The target was a KTSC domain-containing protein from Bacillales, or possibly one domain of it. Its site lay mostly on β-strands and adjoining loops, where glutamates mixed with hydrophobic and basic side chains.

Target sequence: MTNHISGGNTVKSNRIKTVQVYKRDKWNMLNVEINGKTLILREISEEWGEECHTFLSRPAMMHWAEERFSPERFKGTEEERRQILENFRNI

Starting antibody Fv: VH: EVQLVQSGAEVKKPGSSVKVSCKASGYTFTNYTIHWVRQAPGQGLEWIGEINIYYDMQKYNQKFKDRATLTVDKSTSTAYMELSSLRSEDTAVYYCARKISGDPHAALEVWGQGTLVTVSS VL: DIQMTQSPSSVSASVGDRVTITCKASQSISGDLAWYQQKPGKSPKLLIYKRNNLASGVPSRFSDSGSGTDFTLTISSLQPEDFATYFCQQRKGGPITFGGGTKVEIK

Predicted starting complex, target first:
């Protein structure tokens, strides 16, 4: 069971949360910012370029992710690809 | 209505510095990378560098790494390019440009109008 | 760094002609180039990116092709507004580099 740093039931959590999906280095990383129902994806990739996408649902984000990290297009290992997609599912 | 509007022309002496501004409007400034490109009179295009606005991270052409500085002011949606130790061969039109989304080759979709920097003694 | 060699440096052509401009990369590049049009005193204008994706307002007479080191821009039927200088651009994870330009002039 995880406790808040302040240790109280009245602690207001930040409404905006950022989840790092992957980071190989500062020029190859992907973060998803969660603000209510809005998901803002920001990727920096030397191979794929820089992307910023706004999604209004998790299914829309997952559709994008499965295409971006499809076996046909992803050049890393299968283990890495699977882990990236699992990280998306756990947002 | 997406626009990049640059500061006006400048005349500089060798050894000085110039700081060109690029004010963005019509879009979410932090969601796009800004690139800087120059064009000497009668010549082709030369990439100076880029800045990821959201993370404030820069990548430079090695030719300019020691003299160029790319910065942003997020509160005014303005990008800046500063070039120091100016020489006569730095005389050029300097452009800012915004990268198109979804292209790994960094195609530059929106360009500022250009800023002529003249370096003469 | 990848050098882009563009040819011809200029071409004289008539309205209605098919014009082909080539860019040759000093190393193989995996993927497509970007192509720009520039008129005197104006900023470059994006024409094509990501293989035949026409930028907004670019007419269908513009197309590109090629792979590896050899790439072409084709104007299928030259119009009066097409007299300009054209540049290719690449990025293969390193610095962006441009071709030297091809000036298309009225014959």
């Amino acid at each position: 069971m995880t406790n808040h740093i302040s240790g109280g039931n009245t602690v207001k959590s930040n409404r905006i949360k950022t989840v790092q999906v992957y980071k190989r280095d500062k020029w190859n990383m992907l973060n998803v910012e969660i603000n209510g129902k809005t998901l803002i994806l920001r990727e920096i990739s030397e191979e794929w370029g820089e992307e910023c996408h706004t999604f209004l649902s998790r299914p829309a984000m997952m559709h994008w992710a499965e295409e971006r990290f499809s076996p046909e297009r992803f050049k890393g290992t299968e283990e890495e690809r699977r882990q990236i997609l699992e990280n998306f599912r756990n947002i | 209505e997406v626009q990049l509007v640059q500061s006006g022309a400048e005349v500089k002496k060798p050894g000085s510095s110039v700081k060109v501004s690029c004010k963005a409007s019509g879009y979410t400034f932090t969601n796009y990378t800004i690139h800087w490109v120059r064009q000497a009179p009668g010549q082709g295009l030369e990439w100076i560098g880029e800045i990821n606005i959201y993370y404030d991270m820069q990548k430079y052409n090695q030719k300019f790494k020691d003299r160029a500085t790319l910065t942003v002011d997020k509160s005014t949606s303005t990008a800046y390019m500063e070039l120091s130790s100016l020489r006569s061969e730095d005389t050029a039109v300097y452009y800012c440009a915004r990268k198109i989304s979804g292209d790994p080759h960094a195609a530059l979709e929106v360009w500022g109008q250009g800023t002529l920097v003249t370096v003469s003694s | 760094d990848i050098q882009m060699t563009q040819s011809p440096s200029s071409v004289s052509a008539s309205v209605g002609d098919r014009v082909t401009i080539t860019c040759k990369a000093s190393q193989s590049i995996s993927g497509d180039l970007a192509w720009y049009q520039q008129k005197p005193g104006k900023s470059p204008k994006l024409l094509i990116y990501k293989r035949n994706n026409l930028a907004s307002g670019v007419p269908s007479r513009f197309s590109d092709s090629g792979s590896g080191t050899d790439f072409t821009l084709t104007i299928s039927s030259l119009q009066p507004e097409d007299f300009a200088t054209y540049f290719c651009q690449q990025r293969k994870g390193g610095p962006i580099t441009f071709g030297g330009g091809t000036k298309v002039e009225i014959k």

Residues were numbered sequentially along each chain, rather than by an antibody scheme. At the start, VH CDR-H1 reached the target's Arg42, Glu50 and Cys52, CDR-H2 covered the target patch around Trp27 and Ile44, and CDR-H3 lay against target Trp48. All structures and effects on binding were computed, and none was checked by experiment.

The first variant changed VH asparagine 31 to serine and VH lysine 99 to leucine. The asparagine, in CDR-H1, had hydrogen-bonded to target Arg42 and rested against Cys52, while the lysine, in CDR-H3, had bonded to the backbone of target Glu50. The variant scored far below the start and could not be placed reliably on the target. Lost hydrogen bonds were a plausible cause, though neither mutation was tested alone.

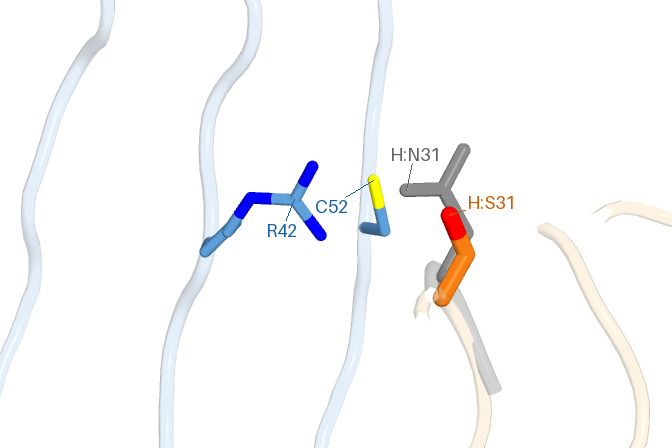
VH asparagine 31 to serine beside target Arg42 and Cys52, with the old side chain gray, the new one orange and target residues blue. Here and below, any dashes link polar atoms that lie close in one sampled model; the text goes by what most predictions agree on, which may be fewer bonds.

Another pair changed VH threonine 33 to asparagine and VH glycine 102 to arginine. The CDR-H1 threonine had hydrogen-bonded to target Glu50, and the CDR-H3 glycine had grazed target Glu51. This variant ranked far worse than the start, with no dependable binding geometry. Either larger residue might have crowded the target strand.

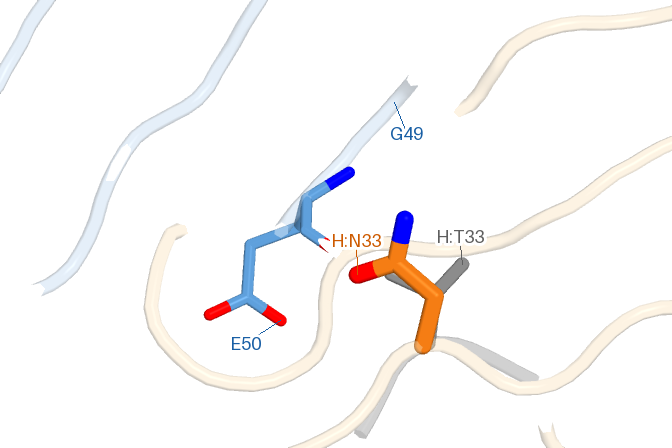
VH threonine 33 to asparagine, with target Gly49 and Glu50.

In CDR-H2, mutating VH asparagine 52 to aspartate altered a hydrogen-bond partner of target Glu50. The mutation was predicted to weaken binding greatly. The modeled complex was too uncertain to interpret, but a carboxylate in place of the amide would probably have repelled the glutamate.

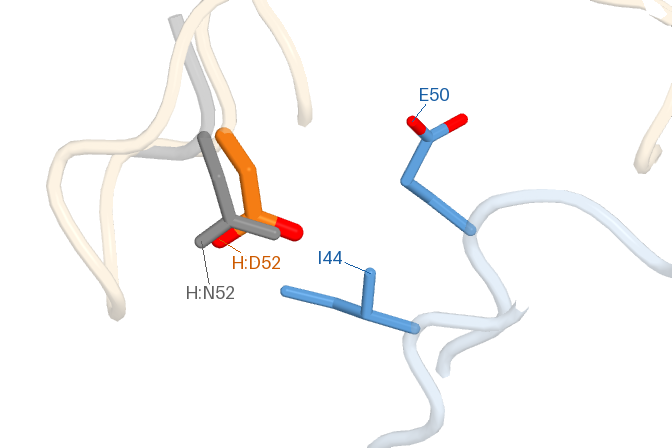
VH asparagine 52 to aspartate, with target Ile44 and Glu50.

The mutation of VH tyrosine 54 to glutamate replaced a CDR-H2 ring that lay against target Arg42. It scored far below the start. No reliable arrangement emerged, suggesting that a charge complementary to the arginine could not substitute for aromatic packing.

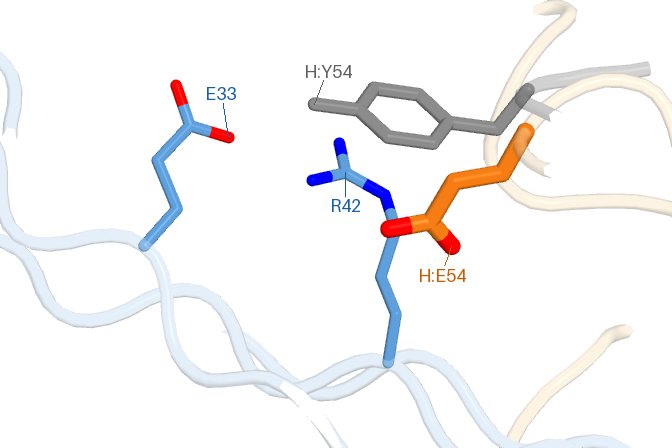
VH tyrosine 54 to glutamate, laid onto the earlier design's pose, with target Glu33 and Arg42.

The same ring on target Arg42 was exchanged for a positive charge by mutating VH tyrosine 54 to arginine. This variant also ranked far worse, and its placement was uncertain. Since both charges fared badly, loss of the ring was the simplest shared explanation.

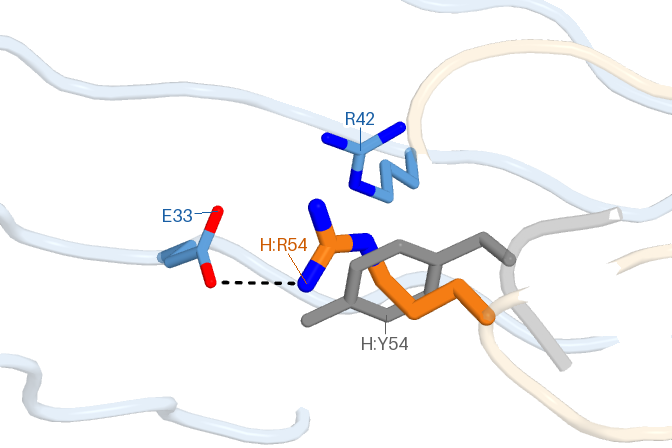
VH tyrosine 54 to arginine, with target Glu33 and Arg42.

Changing VH glycine 102 to asparagine added a side chain where CDR-H3 had only brushed target Glu51. The variant was predicted to bind more weakly, and the start remained the running best. Its contacts could not be assigned with confidence, though the loop may have needed glycine's small size or flexibility.

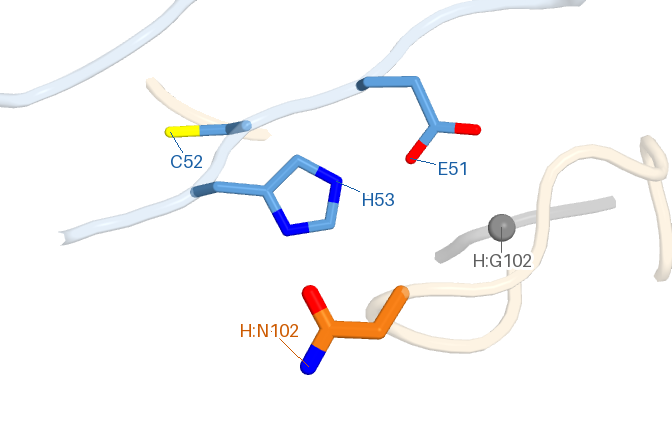
VH glycine 102 to asparagine, laid onto the earlier design's pose, with target Glu51, Cys52 and His53.

Mutating VH asparagine 52 to isoleucine removed the amide that bonded to target Glu50. The variant ranked better and became the running best. Isoleucine packed against target Trp27, Ile44 and Glu50, so nonpolar bulk apparently suited this patch better than the amide. Elsewhere, VH Lys99 gained contact with target Trp48 and a salt bridge to target Glu51, which also bonded to the backbone of VH Asp103. A close approach between VH Glu50 and target Glu50 disappeared, as did the contact of VH Met57 with target Ile44.

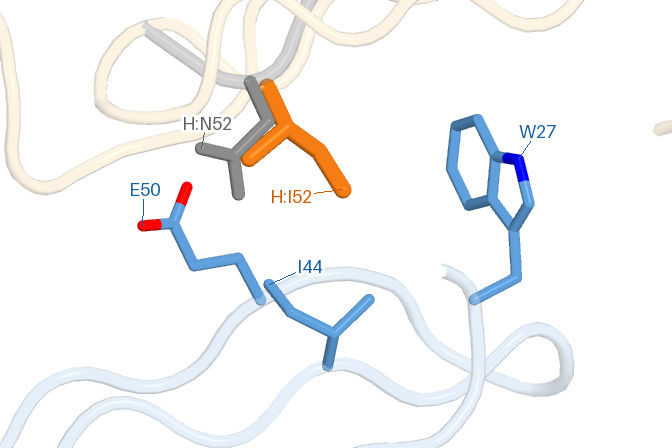
VH asparagine 52 to isoleucine, with target Trp27, Ile44 and Glu50.

With VH Ile52 carried forward, VH tyrosine 54 to phenylalanine removed the hydroxyl from the ring on target Arg42. The variant scored about level with the running best and was not kept. Phenylalanine preserved the packing, which implied that the ring mattered more than its hydroxyl.

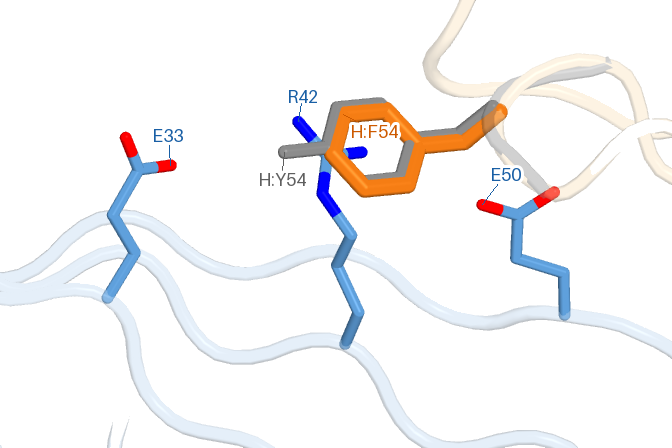
VH tyrosine 54 to phenylalanine, with target Glu33, Arg42 and Glu50.

Farther along CDR-H2, VH lysine 59 to isoleucine replaced a side chain resting on target Trp27. The variant was predicted to bind far more weakly, and no trustworthy complex was obtained. A shorter, branched residue may have lacked the reach or charge needed near the target's acidic loop.

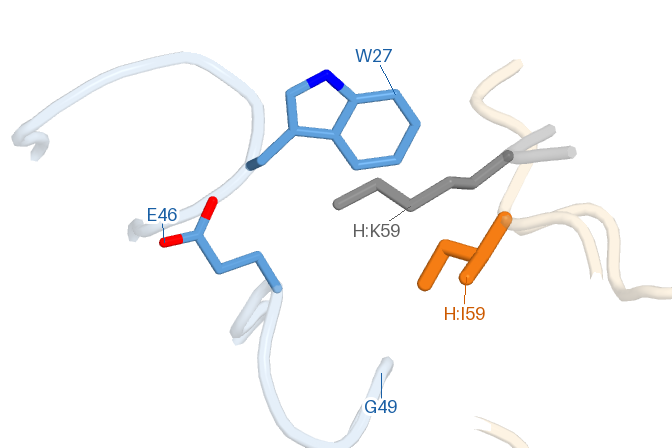
VH lysine 59 to isoleucine, with target Trp27, Glu46 and Gly49.

Mutating VH lysine 59 to tryptophan put a large ring at the same contact with target Trp27. It ranked worse than the running best. The tryptophan packed against both Trp27 and Glu46 of the target, but this evidently did not make up for the lysine, whose charge may have been useful.

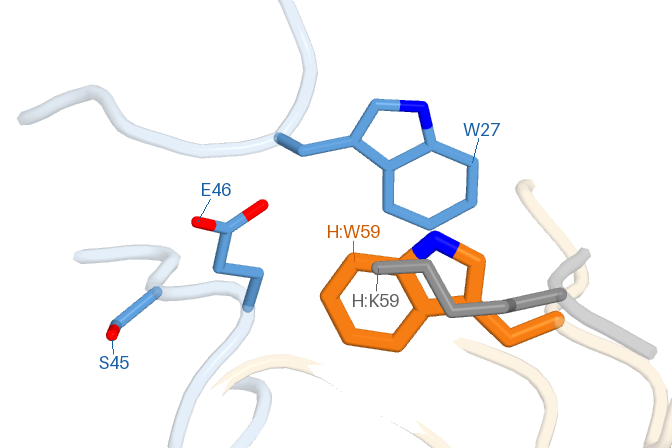
VH lysine 59 to tryptophan, with target Trp27, Ser45 and Glu46.

In CDR-H3, VH proline 104 to arginine changed a residue that sat against target Trp48. This mutation was predicted to strengthen binding greatly and joined the running best. Arginine kept that contact, extended to target Glu51 and Arg68, and bonded to Glu51 through its backbone, while VH Lys99 settled against target Gly49. The wider packing and a backbone NH, which proline lacks, probably outweighed the nearby positive charges of target Arg68 and Arg73.

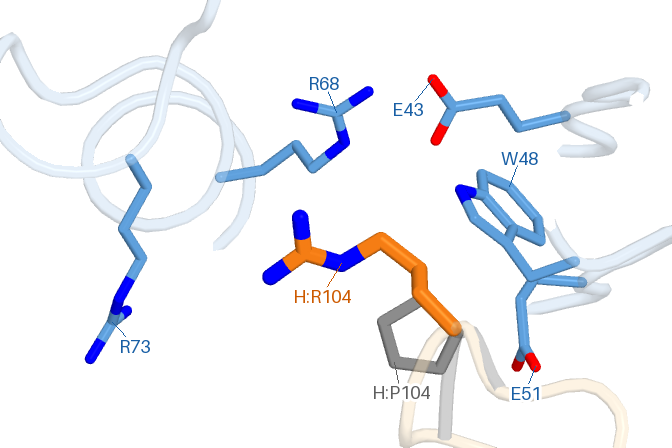
VH proline 104 to arginine, with target Glu43, Trp48, Glu51, Arg68 and Arg73.

The mutation of VL glycine 94 to lysine altered a CDR-L3 position that had no consistent target contact. The variant scored below the running best. Lysine only skimmed the target from Glu46 to Gly49, and VH Lys99 lost its packing on that glycine. With no salt bridge formed, the added charge seemed to offer little in return for its bulk.

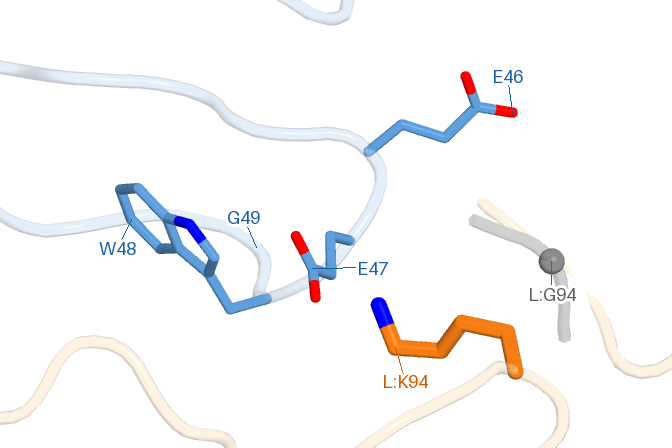
VL glycine 94 to lysine, with target Glu46, Glu47, Trp48 and Gly49.

Changing VH threonine 33 to serine trimmed a residue that by now bonded to target Glu50 through both backbone and side chain. Predicted binding was essentially unchanged, and threonine was retained. Serine made only glancing contact with that glutamate, while VH Glu50 gained packing on target Trp27. The contacts did not clearly explain why losing the bonds cost so little.

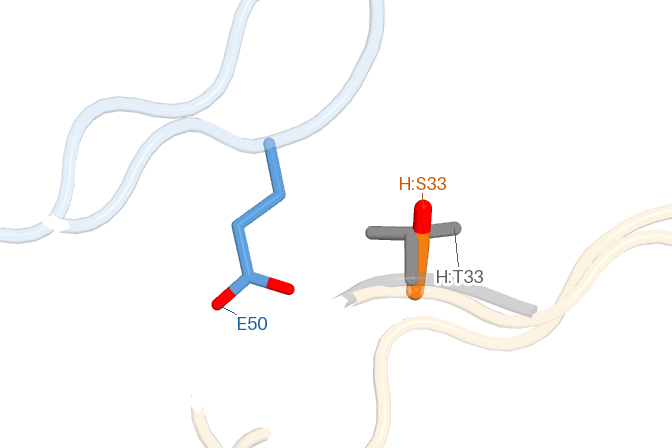
VH threonine 33 to serine, with target Glu50.

Mutating VH isoleucine 52 to alanine shortened the side chain that spanned target Trp27, Ile44 and Glu50. The variant ranked worse. Alanine reached only the glutamate, and VH Lys99 lost its bond to that residue's backbone. This supported the inference that position 52 needed enough nonpolar bulk to fill the patch.

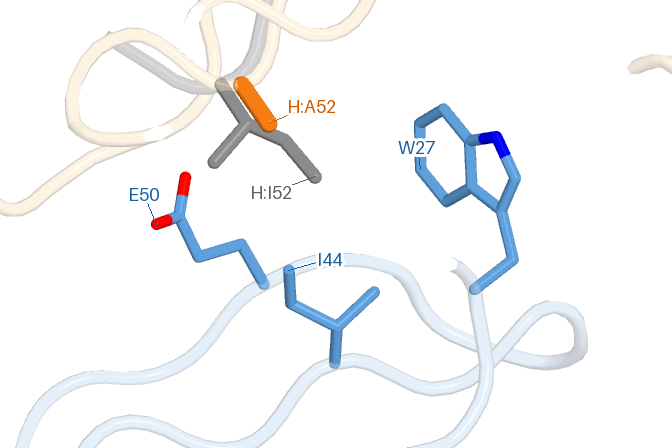
VH isoleucine 52 to alanine, with target Trp27, Ile44 and Glu50.

One variant combined VH tyrosine 54 to glutamate with VH glycine 102 to arginine. In the running best, the tyrosine lay on target Arg42 and hydrogen-bonded to Glu33, and the glycine backbone bonded to target Glu51. The pair scored far below that design. VH Glu54 still touched target Arg42 but sat near the like charge of Glu33, while VH Arg102 bonded to target Cys52 and Thr54. The salt bridge to target Glu51 passed from VH Lys99 to VH Arg104, which lost its backbone bond. Repulsion and rearrangement could both have contributed, and their effects could not be separated.

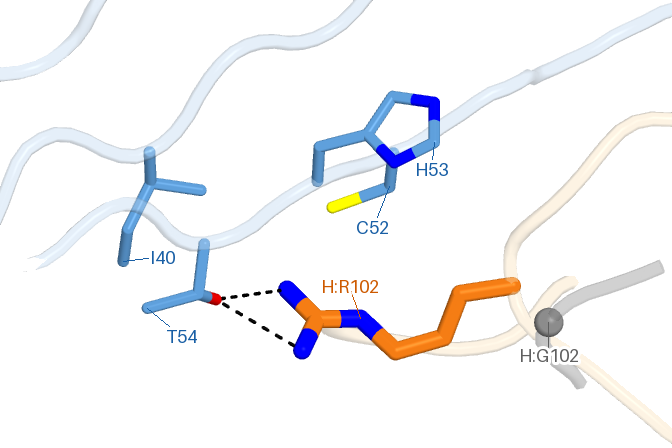
VH glycine 102 to arginine, with the old binder laid onto the new pose beside target Ile40, Cys52, His53 and Thr54.

The mutation of VH lysine 59 to tyrosine replaced a residue that touched target Trp27 and, in this background, formed a salt bridge with target Glu46. It was predicted to weaken binding greatly. Tyrosine kept the tryptophan contact but lost the bridge. Together with the isoleucine and tryptophan variants, this pointed to a preference for positive charge here.

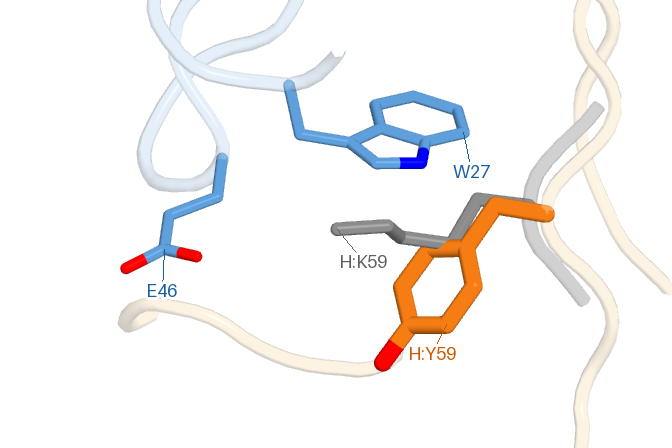
VH lysine 59 to tyrosine, with target Trp27 and Glu46.

A variant spanning both chains changed VH histidine 105 to serine and VL proline 95 to valine. The CDR-H3 histidine had lightly touched target Trp48 and Glu51, and the CDR-L3 proline had made no lasting contact. The variant was predicted to bind more tightly and became the running best. Neither new residue added contacts of its own, but VL Gly94 gained a backbone-to-backbone hydrogen bond with target Glu46, and VH Glu50 and Met57 packed against target Trp27 and Ile44, respectively. The benefit was probably indirect, through loop positioning, and could not be assigned to either mutation.

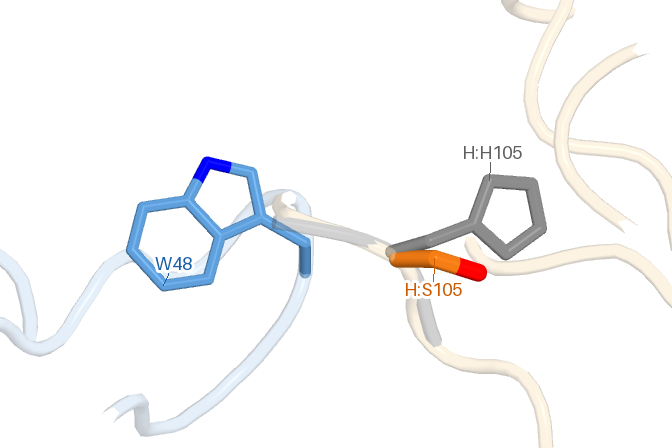
VH histidine 105 to serine, with target Trp48.

On that background, VH arginine 104 to tryptophan replaced a residue that packed against target Trp48 and Arg68, bonded to target Glu51 through its backbone, and lay near the charges of target Arg68 and Arg73. The variant ranked about the same, so arginine stayed. Tryptophan kept the backbone bond and spread across target Trp48, Glu51, Trp64, Glu67, Arg68 and Arg73. Any gain may have been offset as VL Lys50 approached target Arg73 and VH Met57 left target Ile44.

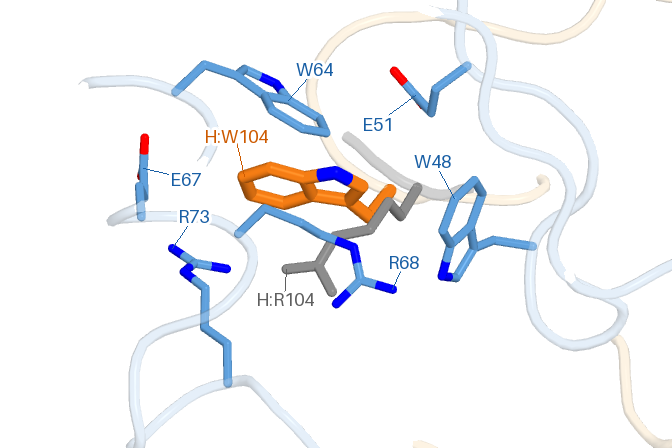
VH arginine 104 to tryptophan, with target Trp48, Glu51, Trp64, Glu67, Arg68 and Arg73.

The best design overall carried VH Ile52, Arg104 and Ser105 together with VL Val95. It ranked far better than the start, and its interface was modeled with confidence.

Final sequence: VH: EVQLVQSGAEVKKPGSSVKVSCKASGYTFTNYTIHWVRQAPGQGLEWIGEIIIYYDMQKYNQKFKDRATLTVDKSTSTAYMELSSLRSEDTAVYYCARKISGDRSAALEVWGQGTLVTVSS VL: DIQMTQSPSSVSASVGDRVTITCKASQSISGDLAWYQQKPGKSPKLLIYKRNNLASGVPSRFSDSGSGTDFTLTISSLQPEDFATYFCQQRKGGVITFGGGTKVEIK

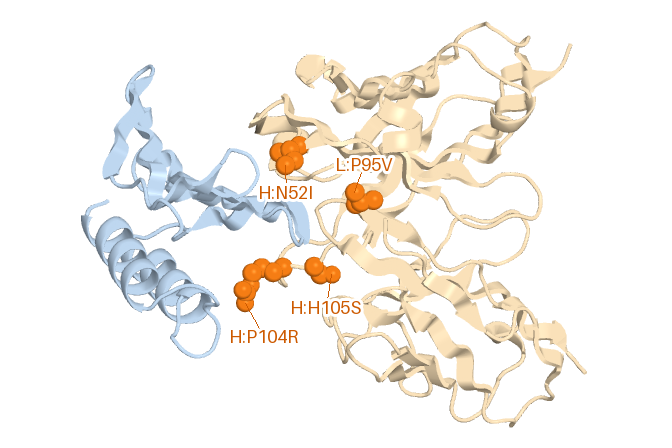
The whole final complex, with the target pale blue, the binder pale orange and side chains that differ from the start as orange spheres.

Taken together, the predictions favored a binder that packed against the target's Trp27, Ile44 and Trp48 while hydrogen-bonding along the strand at Glu50 and Glu51. In CDR-H2, they favored a bulky aliphatic residue at VH 52, an aromatic ring at VH 54 against target Arg42, and lysine at VH 59 near target Trp27 and Glu46. In CDR-H3, VH 104 did best with a large side chain and a free backbone NH, which arginine and tryptophan supplied about equally well. VH Lys99 paired with target Glu51, and VL Arg91 and Gly94 held the backbone of target Glu46, although their individual contributions were uncertain.

The predictions disfavored aspartate or alanine at VH 52, either charge at VH 54, uncharged replacements at VH 59, and the side chains tried in place of glycine at VH 102 and VL 94. Despite the site's many glutamates, they favored positive charge only at particular positions, where the side chain also packed against the target.